Designing a minibinder against the tryptophan synthase alpha chain

The target is the tryptophan synthase alpha chain from Buchnera aphidicola: MKSRYKILFKKLSSKKEYCFIPFVVLGDPSMDVSLELINILIKSGADALELGIPFSDPISDGIIIQKAHDRALKNNVTVKQFFGAIQNIRCKYPTIPIGILTYANLILYHKLKYFYSCCSSYGVDSVLIADVPIEESYLFKKIANMYKVLSVFACPPDANADLVKKIADNSQGYVYLVSRPGVTGIQKIYSNRLLVQTIKKLKKYQSCPIIQGFGINKPMQVKDILKTGIQGIVCGSCIVKIIEDNIYDVENMLIKMKKQVIRFKTETKNIFT

The starting design is a minibinder of 79 residues: PAWRAALRRFLRRNRGLPPRNALREFSLFAIRYPAFQQDRGIDDPAANRAFKRGVQRELGRRYGRRLARRFHRFMGVVP

Computed backbone of the complex, before any changes:
């Protein structure tokens, strides 16, 4: 069975386009509004989705995303409601890749086999566990494979060759390349050189497509980011900030979300068309 | 209980662990052990809670209460 990610990247390659993946915490600001936002994200040009499960200790996320978890938790979203919402999305959009970005303690609380069985049953394509490094991932990956759920791994921008090789060999669906937000000046030049070297190593080792996250705040940055040789971007805080800034005006929230997604997706097309 | 032997073994193997690495290594152990128990079909929530409290207590004994309080964040309620 071909993964939805393989089908997507083949389609994007034939169109000479790059992948745009928005991230949201499901249930932020409420479940009903969250589902409306997801519909807008998809219809406006999202190629895949990354969804966070509301969690009390999202230590790997920045402050904008941490606040999104807090808002969603106030709505008492259960794991059953989360997977029910995924089923709703999947029934309407049978081909879009859906990834979960979550934390180990959440998976363990609901039990490994149960969690991954739900992923499989409700149409989740992939899971990235933010607080489990690849060296500690064997058992999570083993059980994910039993249920035909892809394991995505994050690659630091300055990973040594051994780590890059391990990530290239083991990440499924795509490789989540982490960039360092807020870096400017001489530090940015040095960081960009390390990032480009890591991208070249991932390609040398024949990794899955490379999708860069973190540090992507404006659509204007997308063109330069894509020149590094990656296949797409994940945008979290800039997408979630729209929810935060418009929380009392849902119609304006949806309008601004649509405009932002169109701007980002347009930048992923303009390089090759 | 089986988790006490596992914790004792972990502590012995990590006797020289510097404070800057301690929270990470104790947290990874607290993830790894329950994952292996679940793979073996062992489902004992009370034992798992006791295990996590034991890990946190030993982190505190070796490195101080301030660091052990940061481990508490992995014991929070999930939806």
């Amino acid at each position: 069975m071909k993964s939805r990610y393989k089908i997507l990247f083949k389609k994007l390659s034939s169109k000479k386009e790059y992948c745009f993946i928005p991230f949201v915490v499901l249930g932020d600001p409420s479940m009903d509004v969250s589902l409306e936002l997801i519909n807008i994200l998809i219809k406006s040009g999202a190629d895949a989705l990354e969804l966070g499960i509301p969690f009390s200790d999202p230590i790997s996320d920045g402050i904008i995303i941490q606040k999104a978890h807090d808002r969603a938790l106030k709505n008492n979203v259960t794991v059953k409601q989360f997977f029910g919402a995924i089923q709703n999305i999947r029934c309407k959009y049978p081909t879009i890749p859906i990834g979960i970005l979550t934390y180990a303690n959440l998976i363990l609380y609901h039990k490994l086999k149960y969690f991954y069985s739900c992923c499989s049953s409700y149409g989740v394509d992939s899971v990235l566990i933010a607080d489990v490094p690849i060296e500690e991932s064997y058992l999570f990956k083993k059980i994910a494979n039993m249920y035909k759920v892809l394991s995505v791994f994050a690659c630091p921008p300055d990973a040594n060759a051994d780590l890059v090789k391990k990530i290239a060999d083991n990440s499924q669906g795509y490789v989540y390349l982490v960039s360092r937000p807020g870096v400017t000046g001489i530090q940015k030049i040095y960081s960009n050189r390390l990032l480009v070297q890591t991208i070249k190593k991932l390609k040398k080792y024949q990794s899955c497509p490379i999708i860069q996250g973190f540090g992507i705040n404006k659509p204007m940055q997308v063109k330069d980011i894509l020149k590094t040789g990656i296949q797409g971007i994940v945008c979290g805080s800039c997408i979630v900030k729209i929810i935060e800034d418009n929380i009392y005006d849902v119609e304006n929230m949806l309008i601004k979300m649509k405009k932002q997604v169109i701007r980002f997706k347009t930048e992923t097309k303009n390089i090759f068309t | 209980p089986a988790w006490r032997a596992a914790l004792r073994r972990f502590l012995r193997r990590n006797r020289g662990l510097p404070p800057r690495n301690a929270l990470r290594e104790f947290s990874l152990f607290a993830i790894r052990y329950p994952a292996f128990q679940q793979d073996r079909g062992i489902d004992d929530p009370a034992a798992n809670r006791a295990f996590k409290r034991g890990v946190q207590r030993e982190l505190g004994r070796r490195y101080g209460r301030r660091l052990a309080r940061r481990f508490h964040r992995f014991m929070g309620v999930v939806p």

Every structure and every effect on binding described here comes from computation, not from an experiment.

Does Asp43Ser+Lys52Leu leave the binder's predicted affinity intact?

Result: No, predicted affinity drops sharply. In the starting design, the binder's loop residue Asp43 forms a salt bridge with target Lys111, and Lys52 in helix 3 hydrogen bonds to target Asn105. Serine has no charge and leucine's side chain cannot hydrogen bond, so either loss could be responsible. The mutant cannot be placed reliably on the target, and the start remains the working design.

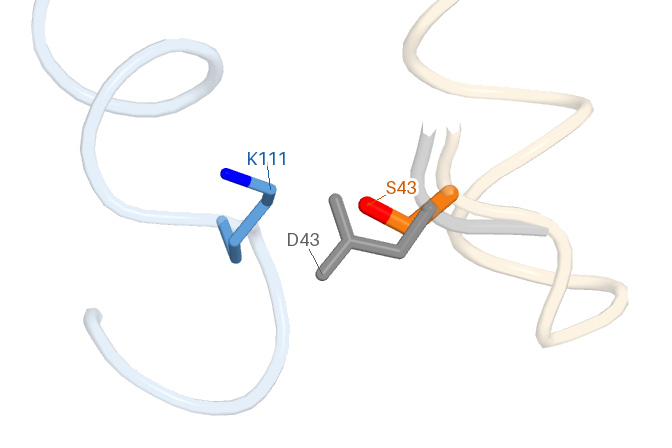
Asp43Ser near target Lys111, overlaid on the earlier pose, with the old side chain gray, the new one orange and the target blue. Here and below, any dashes link polar atoms that lie close in one sampled model; the text follows the consensus of the predictions, so the two can differ.

Is predicted binding better after Lys52Leu+Pro79Gln, or not?

Result: Not better. It is predicted to be much worse. Pro79, at the binder's tip, hydrogen bonds through its backbone to target His110, and glutamine might loosen that tail. Both mutants so far share Lys52Leu, which casts suspicion on it, but neither isolates it or yields a dependable model.

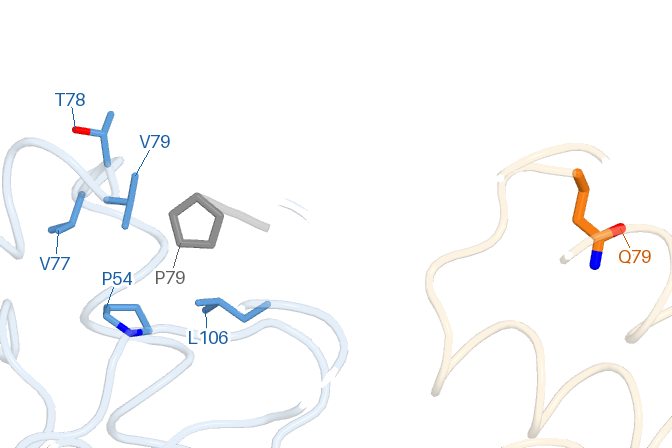
Pro79Gln overlaid on the earlier pose, near target residues including Pro54 and Leu106.

Does the Arg73Leu+Val78Gln mutant gain or lose predicted affinity?

Result: It loses a great deal. In the working design, Arg73 in helix 4 only grazes target Asp57 and Ile59, while Val78 in the tail rests against target Phe55, Leu106 and Tyr109. A polar glutamine on that hydrophobic patch is a plausible cause, though the mutant's placement is uncertain and Arg73Leu may contribute.

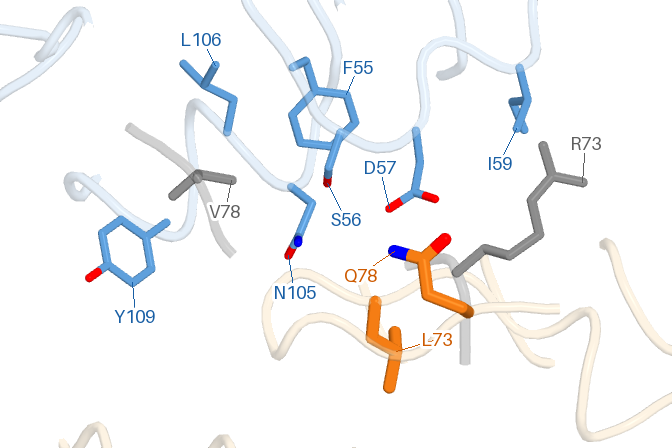
Arg73Leu+Val78Gln overlaid on the earlier pose, near target Phe55, Asp57, Ile59, Leu106 and Tyr109.

Does Ala35Leu+Phe74Arg leave predicted affinity intact?

Result: No, it drops. The binder's Ala35 in helix 2 lies against target Phe140, and Phe74 in helix 4 against target Ile59. Leucine adds bulk at the first site, and arginine trades a ring for a charge at the second. With no trustworthy structure, this mutant alone cannot tell us which matters.

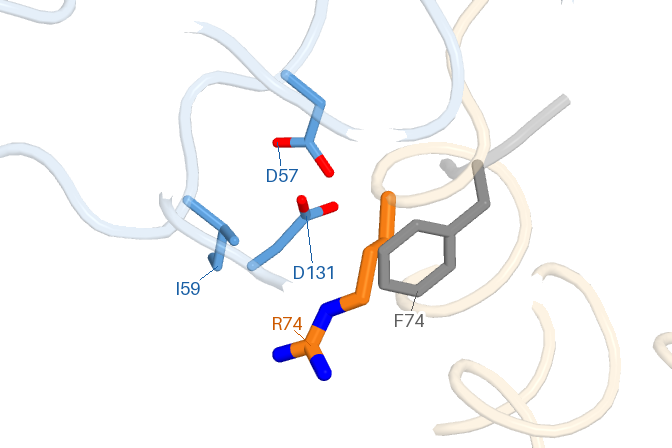
Phe74Arg beside target Asp57, Ile59 and Asp131.

Is binding expected to be better after Leu28Arg, or not?

Result: Not. It is expected to be worse. Leu28 in binder helix 2 sits against target Pro133 and Glu136. Arginine might seem a natural partner for the glutamate, but no clear binding arrangement emerges. Leucine's compact, nonpolar fit is probably worth more here than a possible charge pair.

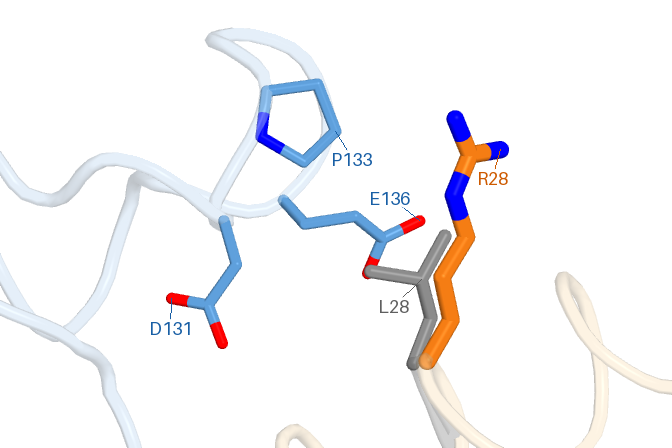
Leu28Arg beside target Asp131, Pro133 and Glu136.

Can you tell whether Pro34Leu+Phe36Val gains or loses predicted affinity?

Result: It gains, and becomes the working design. Both positions lie in binder helix 2 and keep their partners: residue 34 brushes target Leu108, and residue 36 leans on target Leu139. Elsewhere, binder Phe74 picks up target Phe55, Tyr103 and Asp131, while binder Ile31 loses target Val132 and binder Asp43 loses its salt bridge. Removing a proline may steady the helix, but neither substitution can be credited alone.

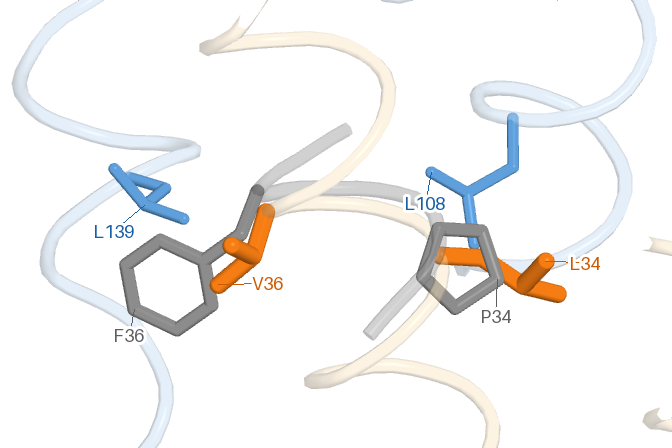
Pro34Leu+Phe36Val beside target Leu108 and Leu139.

Does predicted affinity survive Leu28Phe+Arg32Asp?

Result: No, it falls steeply. Arg32 in binder helix 2 forms a salt bridge with target Glu136, so aspartate would turn attraction into repulsion. Phenylalanine may also fit poorly where leucine meets target Pro133. Both explanations are inferences, since the mutant has no reliably modelled position.

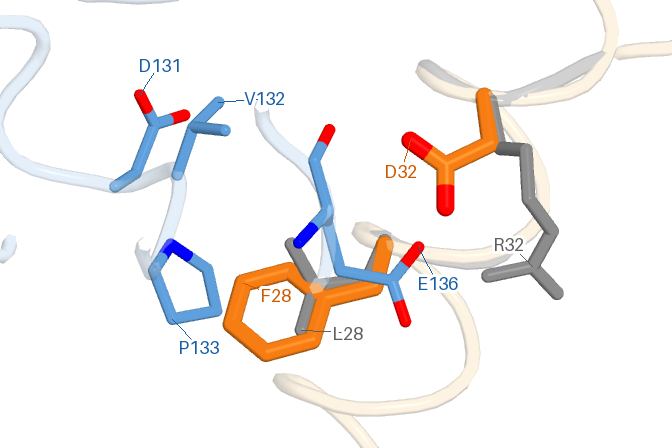
Leu28Phe+Arg32Asp overlaid on the earlier pose, near target Asp131, Val132, Pro133 and Glu136.

Is predicted binding better after Leu28Phe+Ala35Leu, or not?

Result: Not better, and by a wide margin worse. The working design's Ala35 nestles against target Leu139 and Phe140, and its Leu28 against target Pro133 and Glu136. Enlarging both side chains may keep helix 2 from seating, although the mutant's structure is too uncertain to show this. Each substitution has appeared in another losing pair, but never alone.

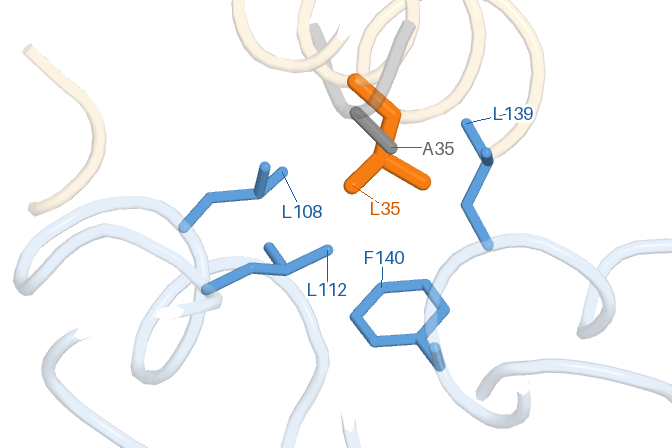
Ala35Leu among target Leu108, Leu112, Leu139 and Phe140.

Does Val36Arg+Phe74Arg gain or lose predicted affinity for the target?

Result: It gains greatly, and is the new working design. Binder Arg74 gives up the ring's contacts with target Phe55, Tyr103 and Asp131, but keeps Ile59 and a backbone hydrogen bond to Asn105, and adds a salt bridge with target Asp57. Binder Arg36 only skims target Leu139, while its helix neighbors Ile31, Arg32 and Leu34 settle against target Val132, Glu136 and Leu108, respectively.

The new salt bridge is an attractive explanation, though Val36Arg may share the credit. Phe74Arg also appeared in a losing pair with Ala35Leu, which suggests that the leucine, or the different background, was the trouble there.

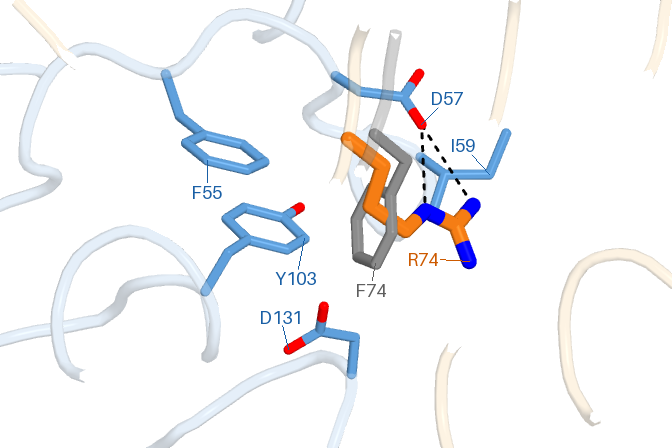
Phe74Arg among target Phe55, Asp57, Ile59, Tyr103 and Asp131.

Does Arg73Gly+Arg74Gln leave predicted affinity intact?

Result: No, it drops. Binder Gln74 still touches target Asp57 and Ile59 but cannot form the salt bridge. Binder Gly73 keeps the backbone hydrogen bond to target Ser56 and loses contact with Asp57. This fits a preference for positive charge here, though glycine may also weaken helix 4.

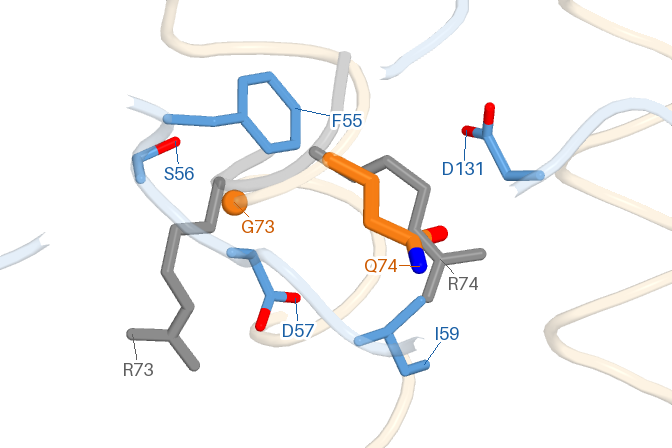
Arg73Gly+Arg74Gln near target Ser56, Asp57 and Ile59.

Is predicted binding better after Asn48Asp, or not?

Result: Better, yes, and the substitution joins the working design. Asn48 in binder helix 3 has no consistent partner, whereas aspartate forms a salt bridge with target Lys111. The two side chains are nearly the same size, so charge is the likely cause. In the binder's tail, Val77 also gains a backbone hydrogen bond to target Asn105, and Pro79 meets target Leu106.

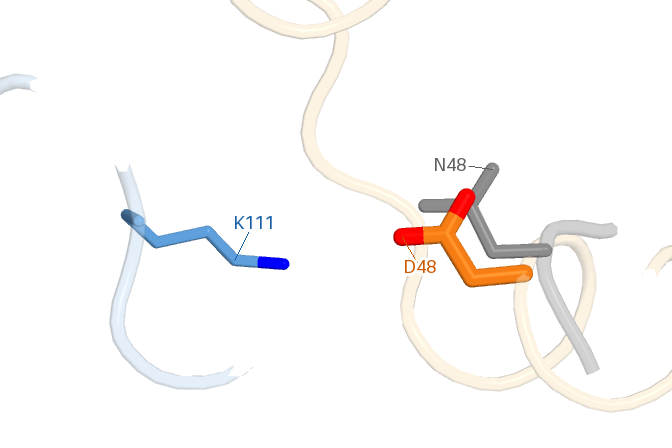
Asn48Asp beside target Lys111.

Can you tell whether Asp39Val gains or loses predicted affinity?

Result: Neither; it is about unchanged, and the working design keeps Asp39. This helix 2 residue touches target Leu139 and forms a salt bridge with target Lys142. Valine keeps the first contact, loses the second and reaches target Ile143, so hydrophobic packing seems to offset the lost charge pair.

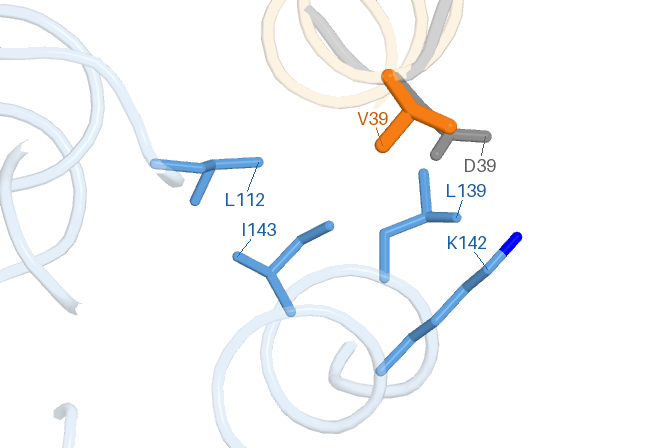
Asp39Val among target Leu112, Leu139, Lys142 and Ile143.

Does Arg13Glu leave the binder's predicted affinity intact?

Result: Yes, it is essentially intact, and the substitution is not carried forward. Position 13 in binder helix 1 makes no lasting target contact with either side chain, which probably explains why reversing its charge matters so little.

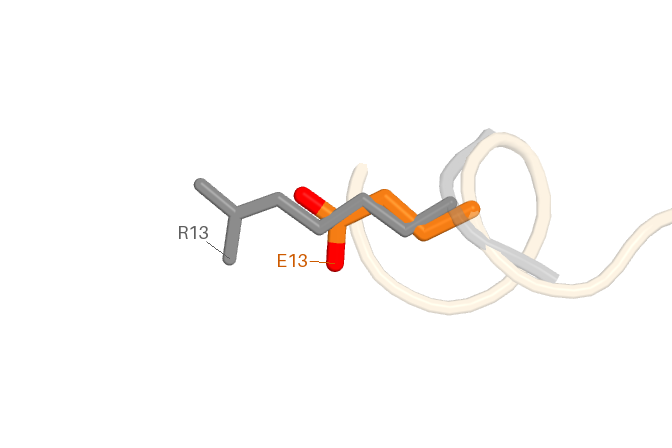
Arg13Glu, with no target residue near enough to draw.

Is predicted binding better after Arg32Pro+Asp39Ile, or not?

Result: Not. It is predicted to be far worse. Binder Pro32 loses the salt bridge with target Glu136 and may distort helix 2. Binder Ile39 meets target Leu112, Leu139 and Ile143 but loses Lys142. Farther away, the binder's Asp43 and Asp48 lose their salt bridges with target Lys111, and Lys52 its hydrogen bond to target Asn105. Since valine is tolerated at position 39, proline is the likelier culprit.

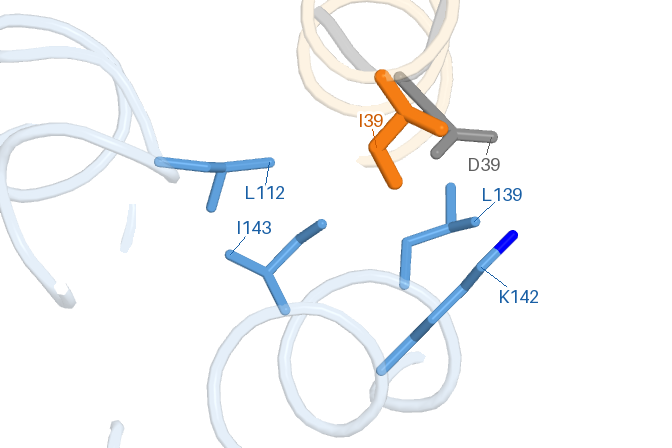
Asp39Ile among target Leu112, Leu139, Lys142 and Ile143.

The best design overall carries Pro34Leu+Phe36Arg+Asn48Asp+Phe74Arg. Its interface is modelled with confidence, and it is predicted to bind far better than the start.

Its sequence is: PAWRAALRRFLRRNRGLPPRNALREFSLFAIRYLARQQDRGIDDPAADRAFKRGVQRELGRRYGRRLARRFHRRMGVVP

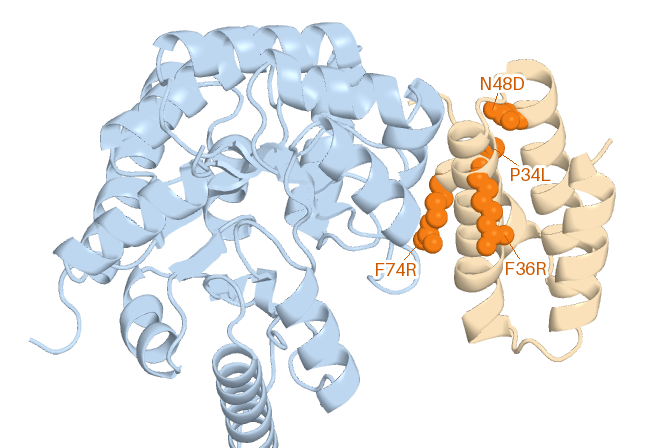
The whole final complex, with the target pale blue, the binder pale orange and the side chains that differ from the start as orange spheres.

The predictions favor a binder whose helix 2 fits closely against the target's nonpolar surface: Leu28 on target Pro133, Ile31 among target Ala104, Leu108, Val132 and Phe140, Leu34 on target Leu108, and a small Ala35 by target Leu139. The tail's Val78 and Pro79 cover a second patch, formed by target Phe55, Leu106 and Tyr109.

Around these patches, they favor complementary polar groups: binder Arg32 for target Glu136, Arg74 for target Asp57, Asp43 and Asp48 for target Lys111, and Lys52 for target Asn105. Binder position 39 accepts aspartate or valine, and position 13 either charge. The predictions argue against arginine at binder position 28. Less certainly, because the evidence comes from paired substitutions, they also argue against extra bulk at 28 and 35, aspartate or proline at 32, leucine at 52, glutamine at 78, and removing the positive charges that face target Asp57.